Biochemist: Which surface of the target does this minibinder cover?

Structural biologist: An exposed strand, with the neighbouring loops and helices, of a phosphohistidine phosphatase from Cecembia. All structures and binding effects here come from computation rather than measurement.

Biochemist: The target sequence is: MDTKKILYLLRHGEAEPGMGQVGDFDRKLTEQGKNQLMRLAKELARRKLHFDLTVCSSAKRTLETAEIMASEIPCKGTWYSPELYEADPKIILQVINQTERNFKNLMLIGHNPGISAVATFLSGDPYLNMKPGMLVILEIYLDDWASVGQNTASLIEIMQ

The 64-residue binder starts as: MENKTPEELAEIIAEKHGAKYRNIESHGEKMIQLEFPKGRMLFVSPSDSDEERREVLLAFLRRL

Predicted starting complex, target first:
């Protein structure tokens, strides 16, 4: 009987600047960003971690981030949603709250400032400012994702 | 819905919500893809458990 839930908040890796006709939505990861994410993915795989669901912004840099993570870590399903592109923390929280009760391990891949604000809101840690490629791992004490809100999570670990 | 294969359930969801359903082969295993209007996409990973794959589809349906 395992009711423990883990939320994995991942800010996309370091991305190339938008140049010329390349808009923000289409910015790709840098090579350094890809290498950092691959090291993170391999460490999580070494720990035998898995995700029940990955929810991810549709931007190129978040899509590439999700692909790298999926190359090493099992996941039952992945949802790409444009609404997470530069989403307000309220939208990010709504996505978390909609997660099915039976799912235990949720990864969300998104953007600042919203993803840092959600990490702060959930854990109560006022100094969380997520850098590119940074992963915040939160333990959720509640039985249902629908009840997740302010100070309902405990910070387990920050990885980069 | 419990009597539907994951593929049959995916087809029903696609018809109801105007999505494009595909079975994508990856490393000799089949992955369900649903592409919704306006760029939403769901991928259901291969699994020996039809129930597991149905759970992912139903979880996604509840978000629609």
């Amino acid at each position: 009987m395992d009711t423990k839930k883990i939320l994995y908040l991942l800010r996309h890796g370091e991305a190339e600047p938008g140049m010329g006709q390349v808009g923000d939505f289409d910015r790709k990861l840098t090579e350094q960003g890809k290498n950092q994410l691959m090291r993170l993915a391999k460490e999580l795989a070494r720990r035998k971690l898995h995700f029940d669901l990955t929810v991810c912004s549709s931007a190129k840099r978040t899509l590439e981030t999700a692909e790298i993570m999926a190359s090493e870590i099992p996941c039952k399903g992945t949802w790409y949603s444009p609404e997470l592109y530069e989403a307000d923390p309220k939208i990010i929280l709504q996505v978390i709250n909609q997660t099915e009760r039976n799912f235990k391990n949720l990864m969300l891949i998104g953007h600042n400032p919203g993803i840092s604000a959600v990490a702060t809101f959930l854990s109560g840690d006022p100094y969380l400012n997520m850098k590119p490629g940074m992963l915040v791992i939160l333990e959720i004490y509640l039985d249902d994702w629908a009840s997740v809100g302010q100070n309902t999570a405990s910070l387990i670990e920050i990885m980069q | 819905m419990e009597n539907k294969t994951p593929e049959e359930l995916a087809e029903i969801i696609a018809e109801k919500h105007g999505a494009k359903y595909r079975n994508i082969e990856s490393h000799g295993e089949k992955m369900i893809q649903l592409e919704f209007p306006k760029g939403r996409m769901l991928f259901v990973s291969p699994s020996d458990s039809d129930e597991e794959r149905r759970e992912v589809l139903l979880a996604f349906l509840r978000r629609l």

What happens with tyrosine in place of the binder's Phe43?

Structural biologist: Phe43, on the third strand, pairs its backbone with target Thr78 and rests against target Tyr80. Predicted affinity is essentially unchanged, so the starting design remains the current lead. Both contacts persist, and the hydroxyl apparently adds little.

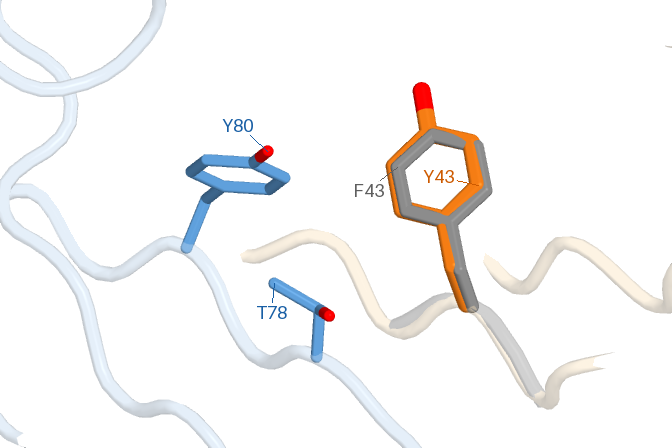
Tyrosine in place of Phe43 near target Thr78 and Tyr80, with the old side chain gray, the new one orange and target residues blue. The close-ups each come from a single predicted structure, whose polar contacts are dashed; the discussion ignores those that don't recur across predictions.

Biochemist: What about valine in place of Leu42, arginine in place of Glu55 and tyrosine in place of Arg62?

Structural biologist: Leu42 grazes target Thr78. On the second helix, Glu55 brushes target Phe103, and Arg62 forms a salt bridge with target Glu100. Predicted affinity decreases sharply. Val42 reaches target Trp79 and Arg55 stays peripheral, while Tyr62 has no lasting partner. The lost salt bridge may contribute, but no mutation is isolated.

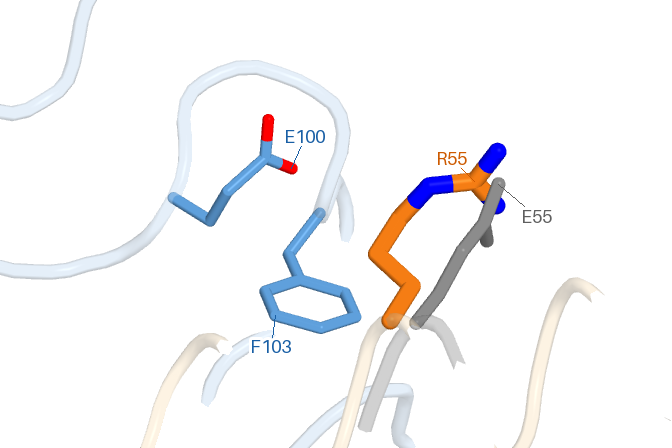
Arginine in place of Glu55, with target Glu100 and Phe103.

Biochemist: And tryptophan in place of Phe60?

Structural biologist: This helix residue lies against target Trp79. The predicted effect is strongly negative. Trp60 touches target Leu53, Val55 and Trp79, but binder Arg63 loses its contact with Trp79. The larger ring may crowd its neighbours, despite touching more residues.

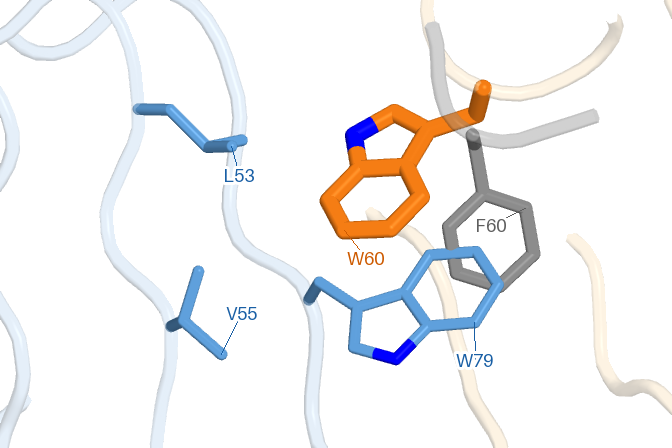
Tryptophan in place of Phe60, with target Leu53, Val55 and Trp79.

Biochemist: How about glutamine in place of Ser45, glutamate in place of Phe60 and leucine in place of Arg63?

Structural biologist: Ser45, in a loop, hydrogen-bonds to the target backbone at Cys75 and Lys76. Phe60 meets target Trp79, while Arg63 touches target Trp79 and Gln98 and hydrogen-bonds to Val95 and Thr99. This candidate is predicted to impair binding severely. It cannot be placed reliably on the target. A charge at an aromatic contact and lost hydrogen bonds are both plausible causes.

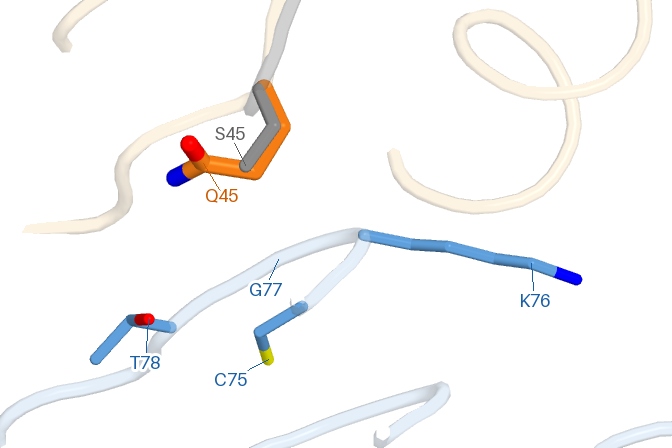
Glutamine in place of Ser45, overlaid on the current lead's pose beside target Cys75 through Thr78.

Biochemist: What does arginine in place of Glu52 do?

Structural biologist: Glu52, on the second helix, forms a salt bridge with target Lys76. Predicted affinity decreases greatly, and the binder's position becomes uncertain. Reversing the charge probably turns attraction into repulsion.

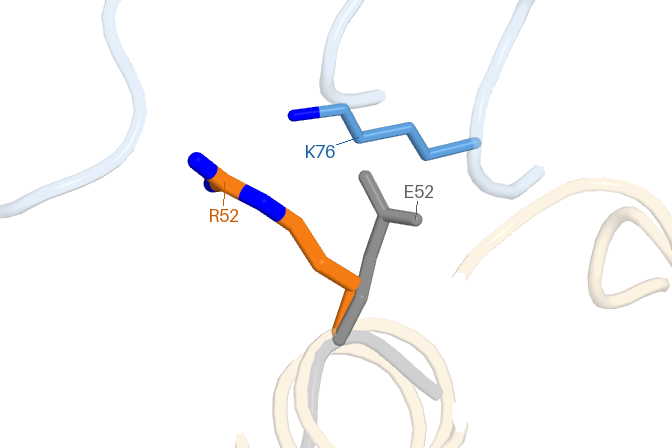
Arginine in place of Glu52, with target Lys76.

Biochemist: And glutamate in place of Met41?

Structural biologist: Met41 meets target Tyr80 through both a backbone hydrogen bond and side-chain packing. The predicted effect is neutral, and the current lead stays. Glu41 keeps only the hydrogen bond, while binder Phe36 and Leu42 settle against target Trp79, perhaps compensating.

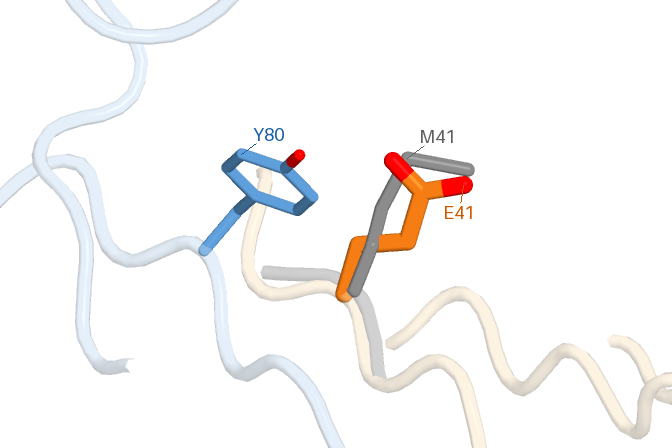
Glutamate in place of Met41, with target Tyr80.

Biochemist: What about leucine in place of Glu52?

Structural biologist: That removes the acid paired with target Lys76 and is predicted to impair binding. Leucine still touches the lysine but cannot form a salt bridge. The penalty is milder than with arginine, consistent with losing attraction without adding repulsion.

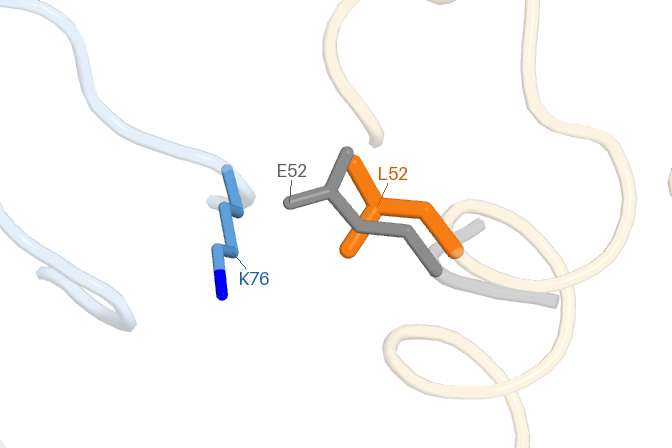
Leucine in place of Glu52, with target Lys76.

Biochemist: How does threonine in place of Leu42 fare?

Structural biologist: Leu42, on the third strand, only skims target Thr78. The predicted effect is strongly negative, and no dependable arrangement of the complex emerges. That faint contact cannot explain it; leucine may instead support the binder's own fold.

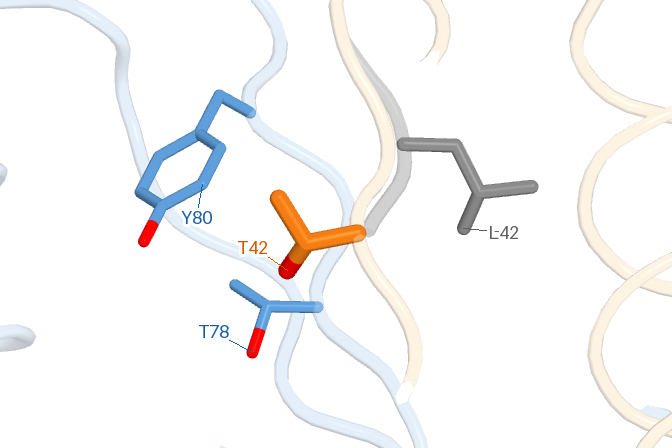
Threonine in place of Leu42, with target Thr78 and Tyr80.

Biochemist: And histidine in place of Leu42?

Structural biologist: Starting from the same light contact, predicted affinity again decreases steeply. The binder shifts: His42 pairs with target Thr78, and binder Arg40 replaces Met41 as the backbone partner of target Tyr80, losing its salt bridge to target Glu83. Leucine's hydrophobic bulk may help keep the strands in register.

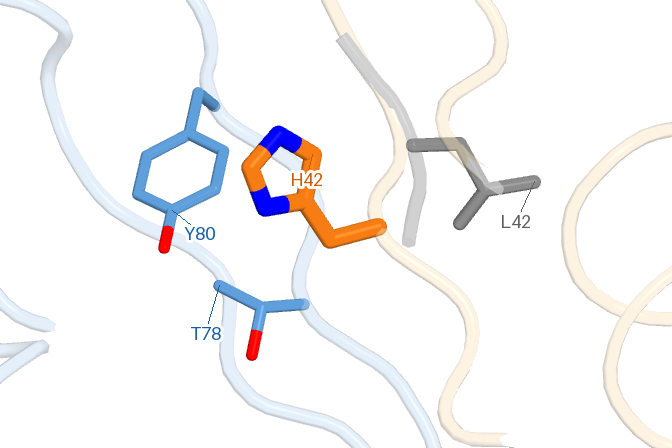
Histidine in place of Leu42, with target Thr78 and Tyr80.

Biochemist: What follows from valine in place of Gly39?

Structural biologist: Gly39, early in the third strand, lies just within reach of target Ser58, Tyr80 and Pro82. The mutation is predicted to impair binding greatly, leaving the docking unresolved. There may be too little room for a side chain, or the backbone may need glycine's flexibility.

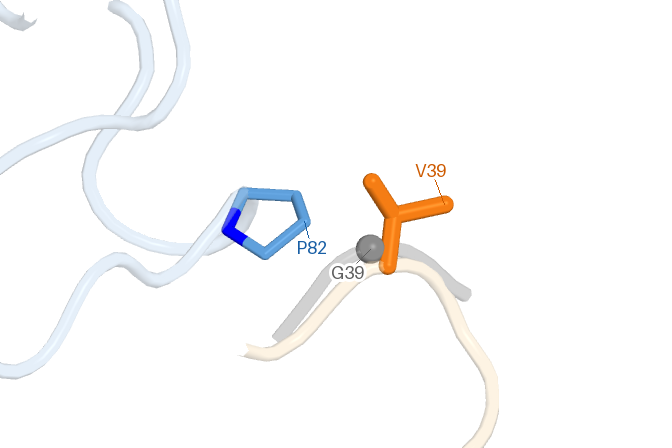
Valine in place of Gly39, with target Pro82.

Biochemist: And lysine in place of Ser45?

Structural biologist: Serine bonds to the backbone of target Cys75 and Lys76. Predicted affinity decreases markedly. Lys45 touches both and keeps the backbone pairing with Lys76, but loses serine's other hydrogen bonds. A positive charge beside the target's lysine is a likely liability.

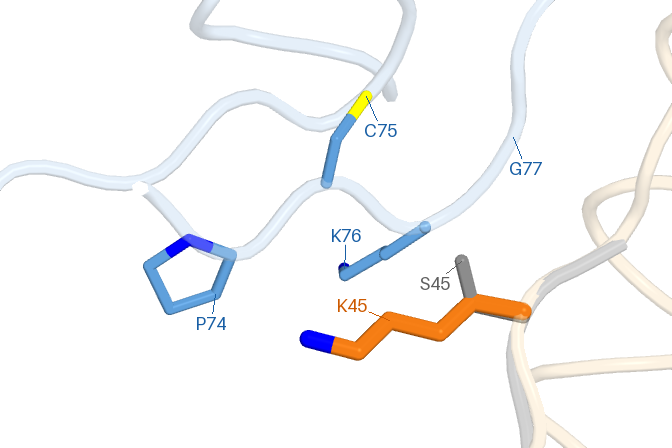
Lysine in place of Ser45, with target Pro74 through Gly77.

Biochemist: What about isoleucine in place of Lys38, alanine in place of Gly39 and aspartate in place of Glu55?

Structural biologist: All make glancing contacts, the first two around target Pro82 and the third with target Phe103. The predicted effect is strongly negative. Ala39 gains a backbone hydrogen bond to target Ser58, but binder Arg40 and Arg63 let go of target Glu83 and Trp79, respectively. Replacing glycine may again matter, though the mutations cannot be separated.

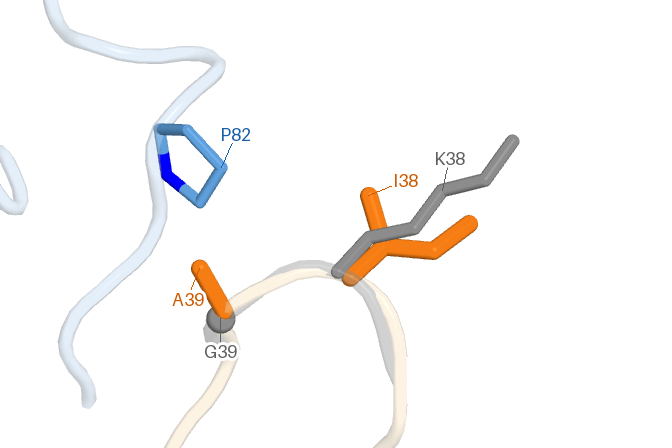
Alanine in place of Gly39 and isoleucine in place of Lys38, with target Pro82.

Biochemist: And leucine in place of Met41, methionine in place of Glu55 and arginine in place of Val56?

Structural biologist: Met41 pairs with target Tyr80, Glu55 brushes target Phe103, and Val56 leans on target Lys76. This candidate is predicted to impair binding severely. Its placement is too uncertain to assign contacts. Arginine near the target's lysine is one possible cause.

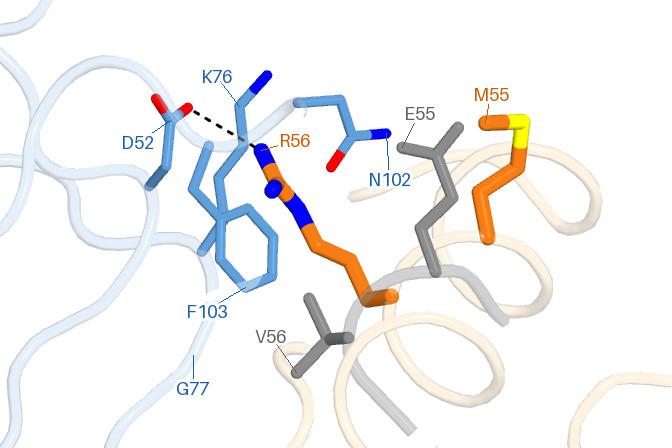
Arginine in place of Val56 and methionine in place of Glu55, with target residues including Lys76 and Phe103.

Biochemist: How about isoleucine in place of Met41, glutamate in place of Phe43 and phenylalanine in place of Asp48?

Structural biologist: The first two pair with target Tyr80 and Thr78, while Asp48, in a loop, has no consistent partner. Predicted affinity increases, and this candidate becomes the current lead, carrying all three mutations forward. The strand pairing holds, Phe48 covers target Pro74, Cys75 and Lys76, and binder Phe36 and Leu42 meet target Trp79. Added nonpolar burial may outweigh the losses, which include binder Arg40's salt bridge and Ser45's bond to target Cys75, but no single mutation can be credited.

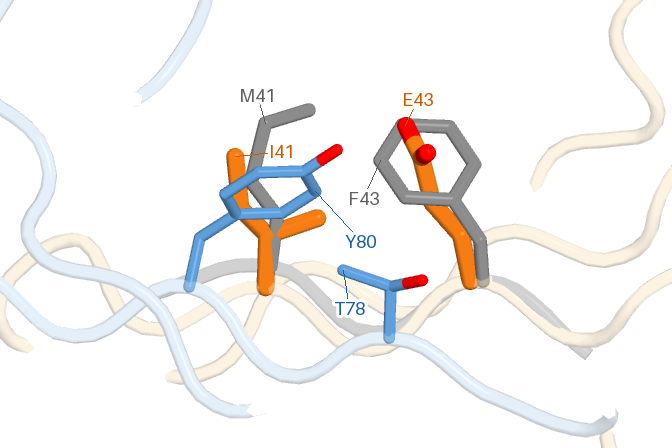
Glutamate in place of Phe43 and isoleucine in place of Met41, with target Thr78 and Tyr80.

Biochemist: What does tyrosine in place of Phe36 do?

Structural biologist: Phe36, on the second strand, now rests against target Trp79. The mutation is predicted to improve binding and joins the current lead. Tyrosine keeps that contact, binder Glu55 takes over from Glu52 in the salt bridge to target Lys76, and binder Arg63 leaves target Gln98. The hydroxyl may suit a partly exposed site, though the contacts offer no clear explanation.

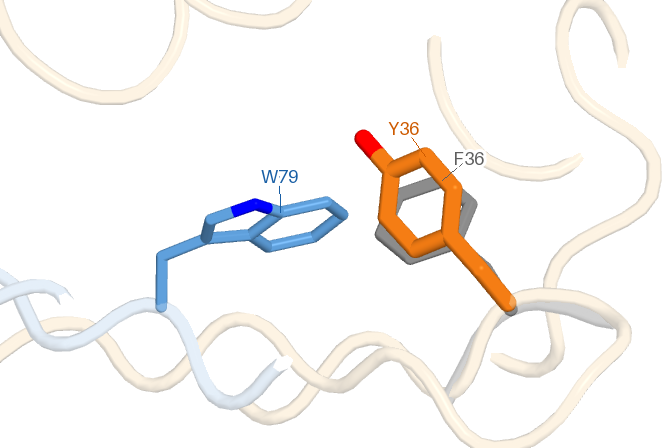
Tyrosine in place of Phe36, with target Trp79.

Biochemist: And asparagine in place of Ser45?

Structural biologist: In the current lead, Ser45 touches target Lys76 and pairs with its backbone. Predicted affinity holds about level, so serine stays. Asparagine adds a hydrogen bond to the backbone of target Cys75, which seems to be worth little.

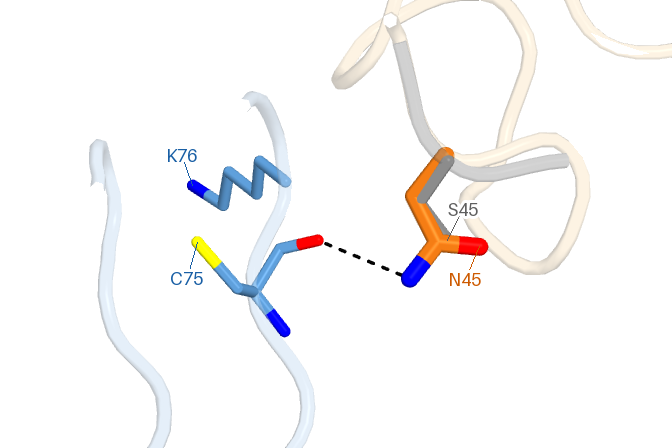
Asparagine in place of Ser45, with target Cys75 and Lys76.

Biochemist: What about histidine in place of Tyr36?

Structural biologist: Tyr36 sits against target Trp79. The predicted effect is negative. Histidine makes no sustained contact, and binder Phe60 loses target Leu53, although binder Arg40 regains its salt bridge. The smaller, more polar ring probably covers the tryptophan less well.

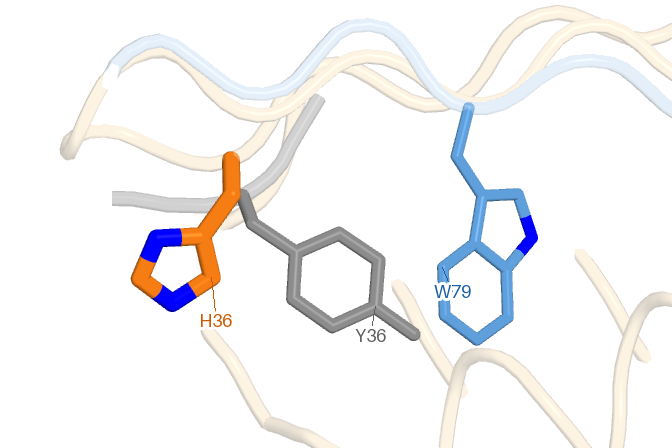
Histidine in place of Tyr36, with target Trp79.

Biochemist: And glutamate in place of Ser45?

Structural biologist: Serine's partner is still target Lys76. The predicted effect is neutral, leaving the current lead unchanged. Glutamate preserves the packing and backbone bond. Its tolerance suggests that lysine's problem is charge more than size, though that mutation belongs to an earlier lead.

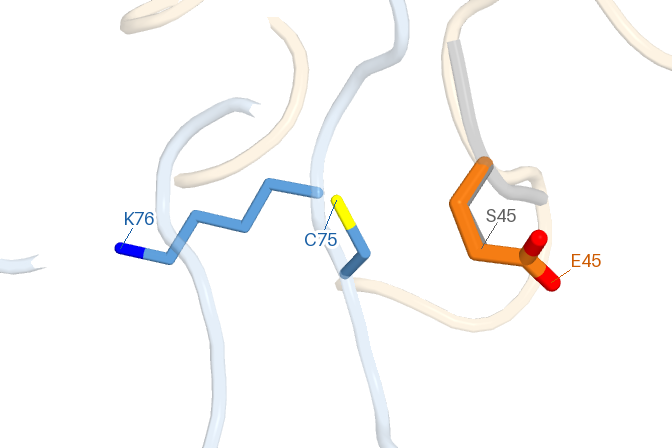
Glutamate in place of Ser45, with target Cys75 and Lys76.

Biochemist: Which candidate comes out best overall?

Structural biologist: The one with tyrosine in place of Phe36, isoleucine in place of Met41, glutamate in place of Phe43 and phenylalanine in place of Asp48. Its modelled interface is confident, and its predicted binding is far better than the starting design's.

Its sequence is: MENKTPEELAEIIAEKHGAKYRNIESHGEKMIQLEYPKGRILEVSPSFSDEERREVLLAFLRRL

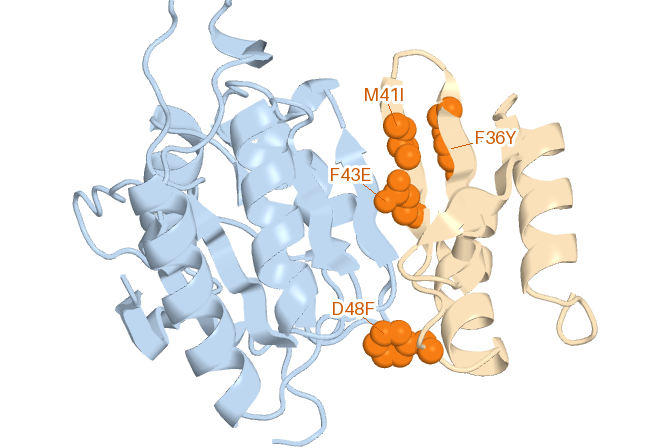
The whole final complex, with the target pale blue, the binder pale orange and side chains that differ from the start as orange spheres.

Biochemist: So what does this target want from a binder?

Structural biologist: The predictions favor a strand whose positions 41 and 43 pair with the backbone of target Tyr80 and Thr78, with some freedom in their side chains. Around target Trp79, they favor binder Tyr36, Leu42 and Phe60 as an aromatic and hydrophobic cover. Target Lys76 is best met by an acid at binder position 52 or 55, alongside nonpolar Val56. The best candidate also lays Phe48 over the target's Pro74 loop and pairs Arg62 with target Glu100, though neither contribution is isolated.

The predictions also favor keeping glycine at binder position 39, and avoiding positive charge at 45 or 52, polar replacements at 42, histidine at 36 and tryptophan at 60.